Researcher: How does a binder cover a patch where greasy leucine, valine and methionine side chains lie among charged and polar groups that need partners once water is displaced? That is the problem posed by this Hpt domain-containing protein from Pelagicoccus enzymogenes.

The target sequence is: MKDSSRHELKLFAAESLLSRLMDDEELMRKVLQACLQDLSRNFELLKSSVEAGDESTAGKVAHTLKGSAKNADLRALAAIALEIEEGLKAGDRVGVERRLEDLSTVVRDSIREVERYLTGI

The starting minibinder, 87 residues long, is: SEEELIRRIENTAEKIEETYELIQESIEEIEDAGDGASITQYIYLIALIYTYAYLPLKYPRLIERLLNGDDGDDDDDDEEIRALLRR

Computed backbone of the complex, before any changes:
């Protein structure tokens, strides 16, 4: 009953974020613009930290990436970042490396969705 | 109509309380991240604080009605409140 019944997570829950900001679209755009500045940099830092075996830095970056994604309502990204954070704590290097490949795809797709929103579509 | 307006006011008050809780959670996440906190986390916190502090300025008539318990028979007030709650 585990993952086969897990509901698919949205890449970007725009309506939820807007509601939390009381429908203020200008504030929402500022949060999303900050998110675009962070996502690629933190993903590359996470990837390089895991490759270097620096588990302390990798754990901190995964935690920050999860927090940024949660704040911007990038729910799929937040879920994968959490799994990576937990895998690092558990010493599951193989699982972490596998999830990093998934994260690469989700980061790219999440950035695309945010950019679509910001261009007024 | 009057029951729906009251329910919408209560839902708005609940959202204000939820915003305060989100601010507290955001502060804790930033403290947990320490010097690793991202620009996104700070901008989100600032956005929440702005939203929370701006509500009394953005909805002064609604706040005054909640504080004073005025049930008013001014139709303009009802329409304005309904529009604010739908935003």
């Amino acid at each position: 009953m585990k993952d086969s019944s897990r509901h698919e997570l949205k890449l970007f829950a725009a309506e939820s974020l807007l509601s939390r900001l009381m429908d203020d679209e200008e504030l929402m755009r500022k949060v999303l613009q900050a998110c675009l500045q962070d996502l690629s940099r933190n993903f590359e830092l996470l990837k390089s930290s895991v490759e270097a075996g620096d588990e302390s830095t990798a754990g901190k970056v995964a935690h920050t990436l999860k927090g940024s994604a949660k704040n911007a309502d990038l729910r799929a990204l937040a879920a994968i970042a959490l799994e990576i954070e937990e895998g690092l704590k558990a010493g599951d290097r193989v699982g972490v490396e596998r999830r990093l490949e998934d994260l690469s795809t989700v980061v790219r797709d999440s950035i695309r969705e945010v950019e679509r929103y910001l261009t007024g579509i | 109509s009057e029951e729906e307006l009251i329910r919408r006011i209560e839902n708005t008050a609940e959202k204000i309380e939820e915003t305060y809780e989100l601010i507290q959670e955001s502060i804790e996440e930033i403290e947990d991240a320490g010097d690793g906190a991202s620009i996104t986390q700070y901008i989100y916190l600032i956005a929440l604080i702005y939203t929370y502090a701006y509500l009394p300025l953005k909805y002064p008539r609604l706040i005054e009605r909640l504080l004073n318990g005025d049930d008013g028979d001014d139709d303009d007030d009802d329409e304005e409140i309904r529009a604010l709650l739908r935003r």

Modeller: All structures and effects on binding here are a model's predictions, presumably sensible guesses but not measurements. Each mutant carries swaps in the template, meaning the best binder so far.

Researcher: What do I39R and Y50F in helix 2 do, with R86E in helix 3?

Modeller: They are predicted to be harmless but no improvement, so the template stays. R39 keeps the backbone hydrogen bond to target D38 and adds a bond to target Q37. F50 rests against target L27 as tyrosine does, and E86 has no lasting contact.

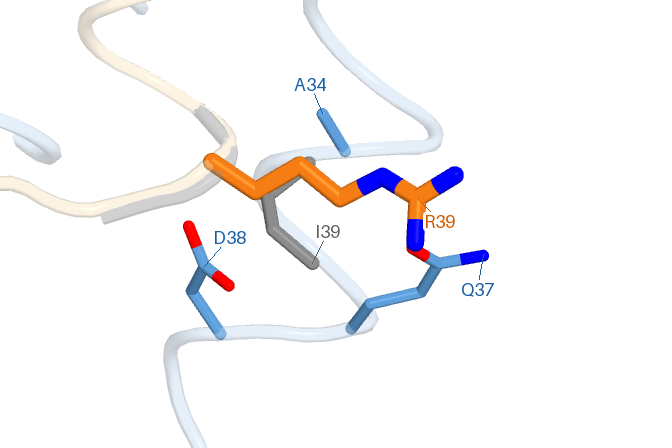
I39R beside target A34, Q37 and D38, with the old side chain gray, the new one orange and target residues blue. The close-ups each come from a single predicted structure, whose polar contacts are dashed; some don't hold up in repeat predictions, and the text doesn't count them.

Researcher: And Q41Y with A47I, both in helix 2?

Modeller: That pair is predicted to weaken binding greatly. In the template, Q41 skims target T64, G67, S68 and N71, while A47 sits against target L27. Larger side chains may not fit, but the mutant has no reliable placement to confirm that.

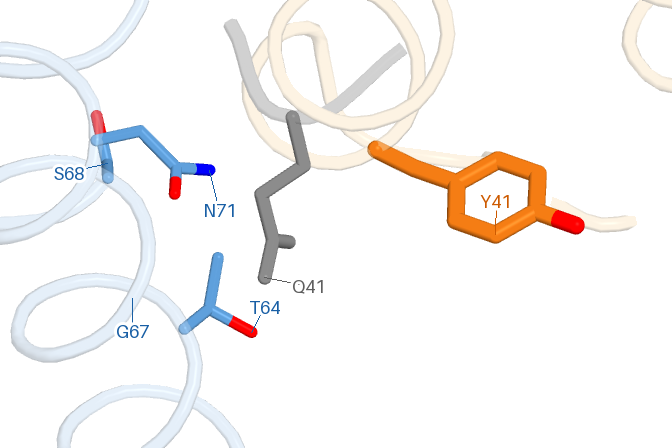
Q41Y beside target T64, G67, S68 and N71.

Researcher: What about T19I in helix 1 and L48N in helix 2?

Modeller: They are expected to hurt badly, leaving the binding arrangement uncertain. T19 only grazes target M22, and L48 target R20 and L21, so contacts explain little. Perhaps the swaps disturb the binder's own packing.

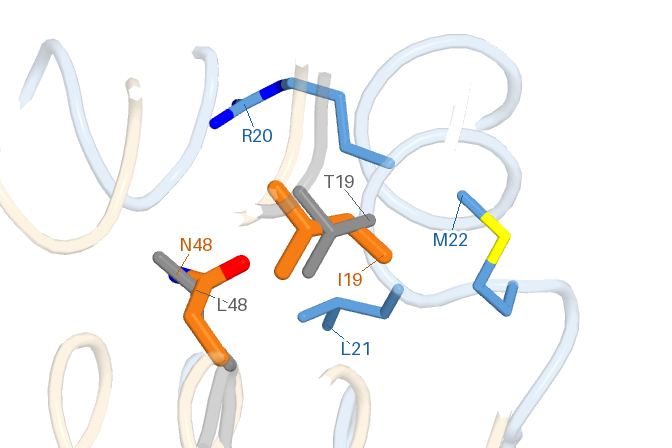
L48N and T19I near target R20, L21 and M22.

Researcher: How do A33D in helix 1 and L48A and L55K in helix 2 fare?

Modeller: This mutant severely underperforms in silico and cannot be placed confidently. A33 and L48 make only glancing contacts in the template, but L55 lies against target M22. A charge beside that greasy methionine could be costly, as could shrinking L48.

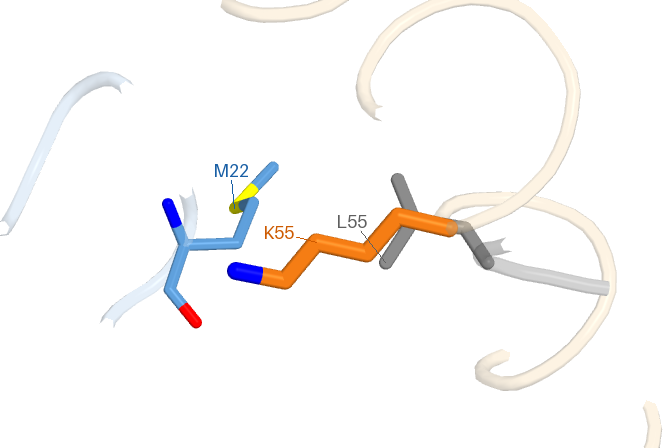
L55K near target M22, with the mutant laid onto the template's pose.

Researcher: What of I43V and L55A, both in helix 2?

Modeller: Together they are predicted to boost binding, and this becomes the template. V43 still meets target K30, V31 and A34, and A55 still meets target M22. With the partners unchanged, smaller nonpolar side chains may let the helix settle better, though either swap could be responsible.

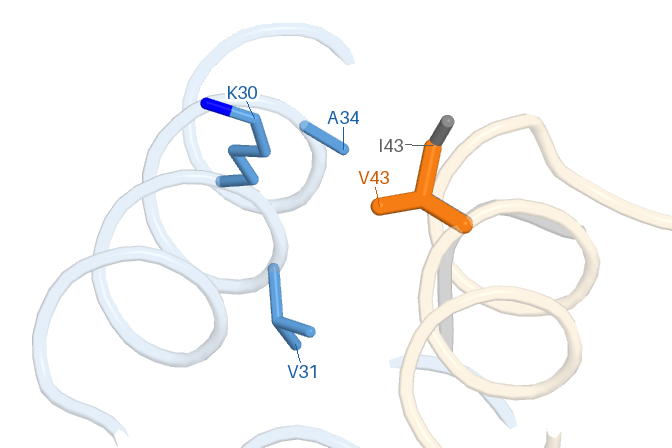
I43V beside target K30, V31 and A34.

Researcher: And A33Q, Y50D and L85I, one in each helix?

Modeller: The set is predicted to diminish binding. Q33 turns a faint contact with target H63 into packing and hydrogen-bonds to target T64. D50 still touches target L27, while I85 loses marginal contacts with target M22 and D24. Aspartate's charge close to a leucine may outweigh the gains.

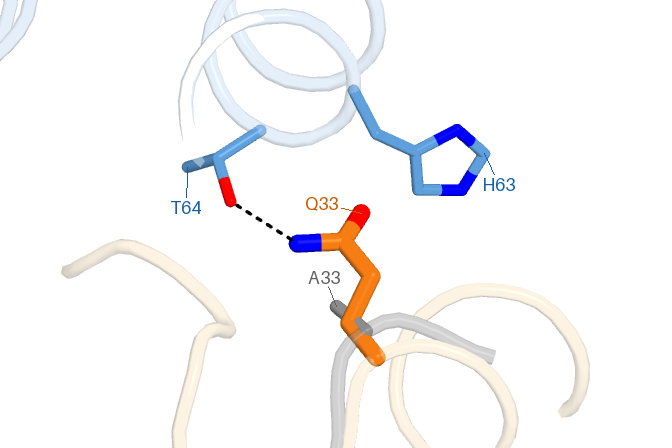
A33Q beside target H63 and T64.

Researcher: What happens with Q41E, A55S and R86H?

Modeller: They are expected to hurt. E41 skims much the same surface as glutamine, S55 stays on target M22, and H86 loses fleeting contacts with target D24 and E26. Serine may suit methionine less than alanine does, but the contacts single out no cause.

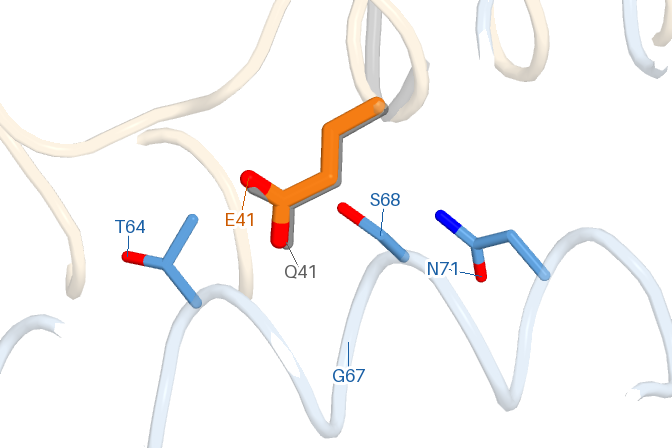
Q41E near target T64, G67, S68 and N71.

Researcher: How about L22E in helix 1 with Y44Q in helix 2?

Modeller: Binding is predicted to weaken sharply, and no dependable complex emerges. In the template, both residues lean on target R20, and Y44 also hydrogen-bonds to it and touches target V31 and N71. The swaps probably remove nonpolar surface that covers this patch.

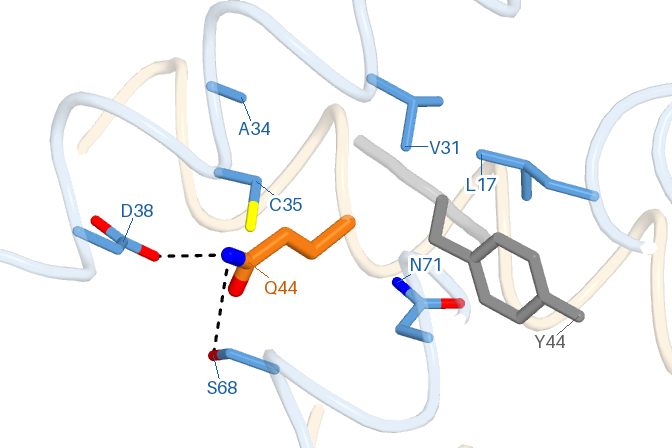
Y44Q among target residues including V31, S68 and N71.

Researcher: And S38T in the loop before helix 2, with I39P and Y44F?

Modeller: That combination is predicted to be very harmful, with no trustworthy pose. In the template, S38 hydrogen-bonds to target D38 and S68, and the I39 backbone to target D38. Proline lacks a backbone NH, phenylalanine lacks a hydroxyl for target R20, and threonine adds bulk, so any could contribute.

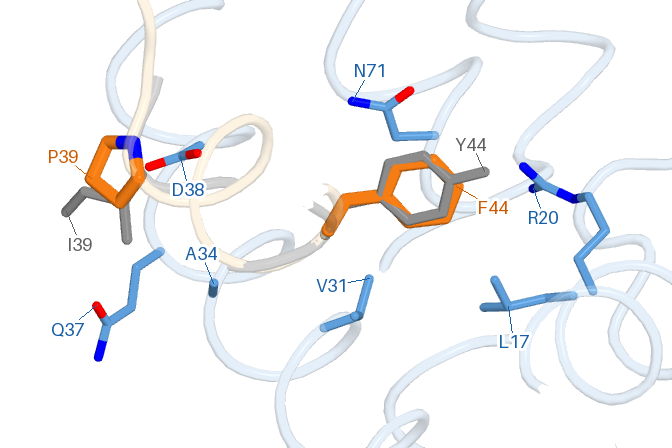
Y44F and I39P with target residues including R20, V31, D38 and N71.

Researcher: What do I39L, Y54F and L67E do along helix 2?

Modeller: They are predicted to strengthen binding, and all three enter the template. Where I39 offers a backbone bond to target D38, L39 lies against target A34 and Q37, perhaps because leucine branches farther out. Positions 54 and 67 have no persistent target contact before or after, but indirect effects remain possible.

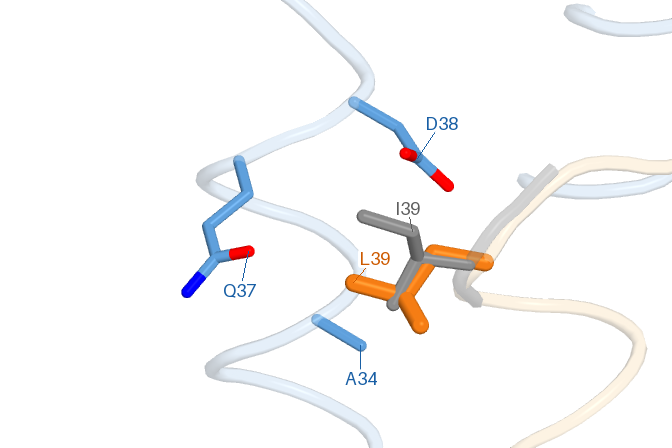
I39L beside target A34, Q37 and D38.

Researcher: What about I16L in helix 1 with Y44T?

Modeller: This mutant underperforms in silico. Position 16 grazes target M22 either way. T44 keeps target N71 but loses target R20 and V31, suggesting that threonine is too short to replace tyrosine.

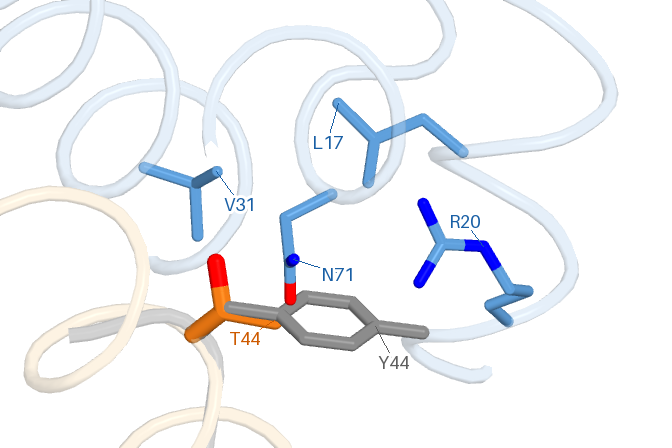
Y44T near target L17, R20, V31 and N71.

Researcher: And D32E in helix 1, with Y50E and Y59L in helix 2?

Modeller: These are expected to help, and they are carried forward. D32 hardly reaches target H63, whereas the longer E32 lies against it and forms a hydrogen bond. E50 retains target L27, and L59 gives up a faint contact with target M22. Elsewhere, binder K15 and F54 gain packing against that methionine, and K15 bonds to the backbone of target S19. The credit cannot be divided among the swaps.

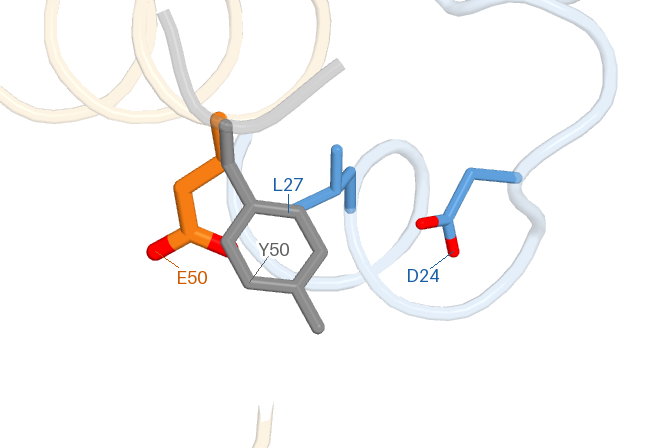
Y50E near target D24 and L27.

Researcher: How does E50D with F54Y compare?

Modeller: It is predicted to diminish binding greatly. D50 still touches target L27, but Y54 loses phenylalanine's contact with target M22. The added hydroxyl may be unwelcome there, and aspartate is both shorter than glutamate and less comfortable in a helix.

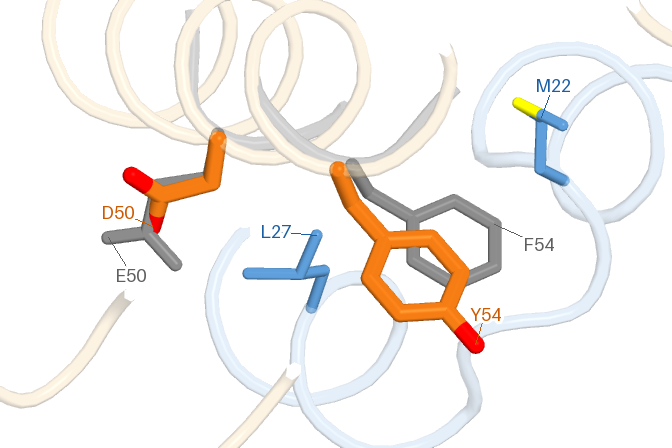
E50D and F54Y near target M22 and L27.

Researcher: What of E29W in helix 1 and R82Q in helix 3?

Modeller: The pair is predicted to be harmful. W29 spreads over target H63, K66, G67 and K70, where glutamate only brushes the histidine. However, Q82 loses arginine's salt bridge to target D24 and its bond to the target M22 backbone, and binder K15, T40 and F54 each lose a contact. The added surface apparently cannot compensate.

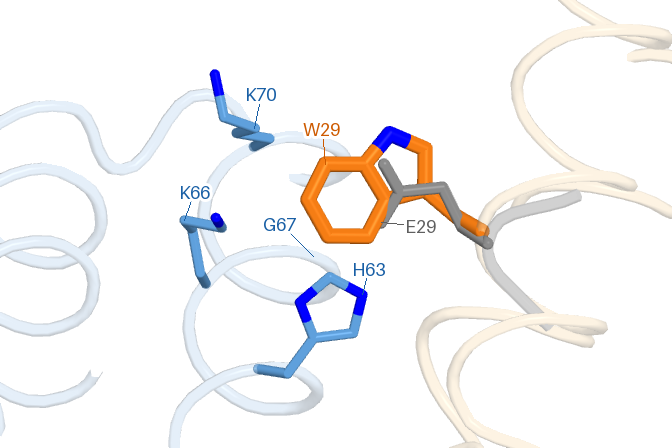
E29W beside target H63, K66, G67 and K70.

Researcher: And L39Y, E50D and R82K?

Modeller: They underperform by a wide margin in silico. Y39 and D50 keep their predecessors' partners, and binder E29 gains a salt bridge to target K70, but K82 merely skims target D23 and D24. Positive charge alone seems unable to reproduce arginine's bonds, although the other swaps may share the blame.

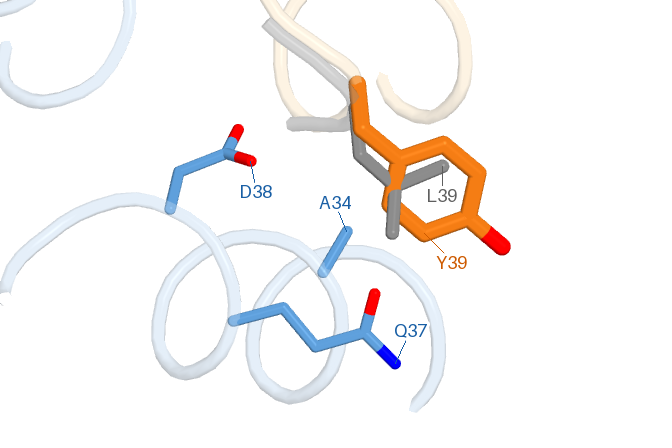
L39Y beside target A34, Q37 and D38.

Researcher: What happens with S38I and R86H?

Modeller: They are expected to hurt considerably. I38 touches target D38 and T64 but cannot make serine's hydrogen bonds to target D38 and S68. Nearby, binder G36 and L39 lose their backbone bonds, and E32 its packing on target H63. H86 trades a faint contact with target E26 for packing on target D24. The disrupted loop network seems the likelier cause.

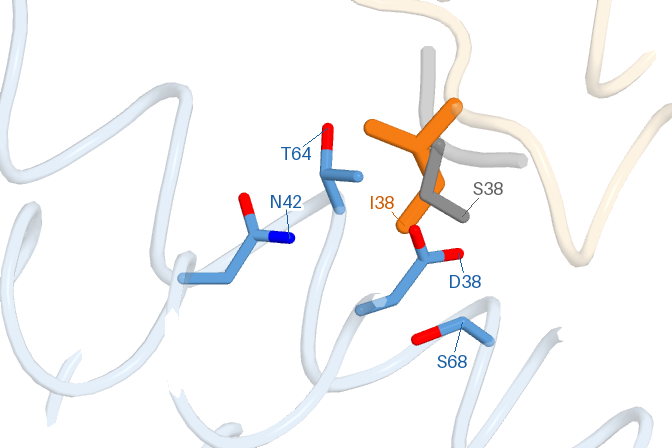
S38I among target D38, N42, T64 and S68.

Researcher: How about F54A, A55V and R86M?

Modeller: Binding is predicted to weaken substantially. A54 no longer reaches target M22, V55 still touches it, and M86 has no stable partner. Binder K15 and R82 lose their bonds to the target backbone, and E32 its packing on target H63. Redistributing bulk around the methionine may shift the whole binder.

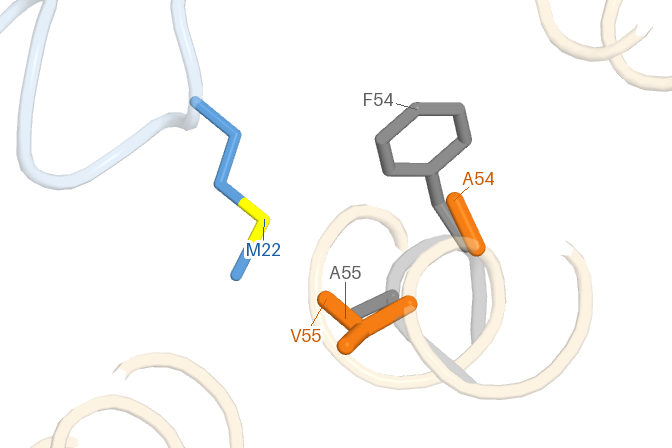
A55V and F54A beside target M22.

Researcher: And T40S and V43I in helix 2, with R82E?

Modeller: That mutant is predicted to be highly harmful. S40 bonds to target D38 and S68 but loses threonine's bonds to the backbone of target A34 and C35. I43 keeps only target A34. E82 loses its contacts, plausibly repelled by target D24, and binder K15, L39 and F54 also lose interactions.

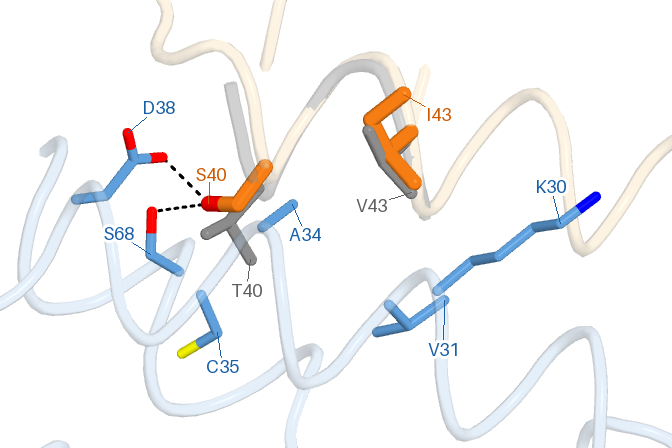
T40S and V43I with target K30, V31, A34, C35, D38 and S68.

Researcher: Which design comes out best overall?

Modeller: The template carrying D32E, I39L, I43V, Y50E, Y54F, L55A, Y59L and L67E. It far outperforms the starting binder in silico, with a confidently predicted interface.

Its sequence is: SEEELIRRIENTAEKIEETYELIQESIEEIEEAGDGASLTQYVYLIALIETYAFAPLKLPRLIERLENGDDGDDDDDDEEIRALLRR

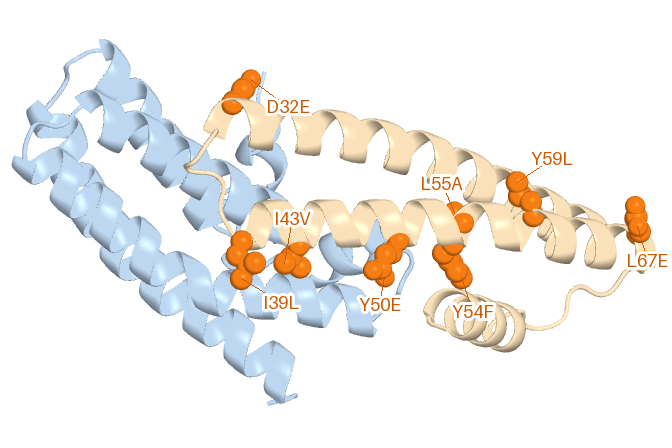
The whole final complex, with the target pale blue, the binder pale orange and side chains that differ from the start as orange spheres.

Researcher: So what does this target want from a binder?

Modeller: The predictions favor small hydroxyl-bearing residues, S38 and T40, and a free backbone NH at 39 around target D38. Along helix 2, they favor leucine at 39, compact nonpolar residues at 43, 47 and 55, and tyrosine at 44, which joins binder L22 against target R20. Binder K15, T51, F54 and A55 surround target M22. Longer charged side chains complete the interface: E32 at target H63, E50 beside target L27 and R82 at target D24.

They disfavor bulk at 38 or 47, aspartate at 50, polar residues at 55, and replacing Y44, L48, F54 or R82. Because the swaps come in groups, each of these preferences remains an inference.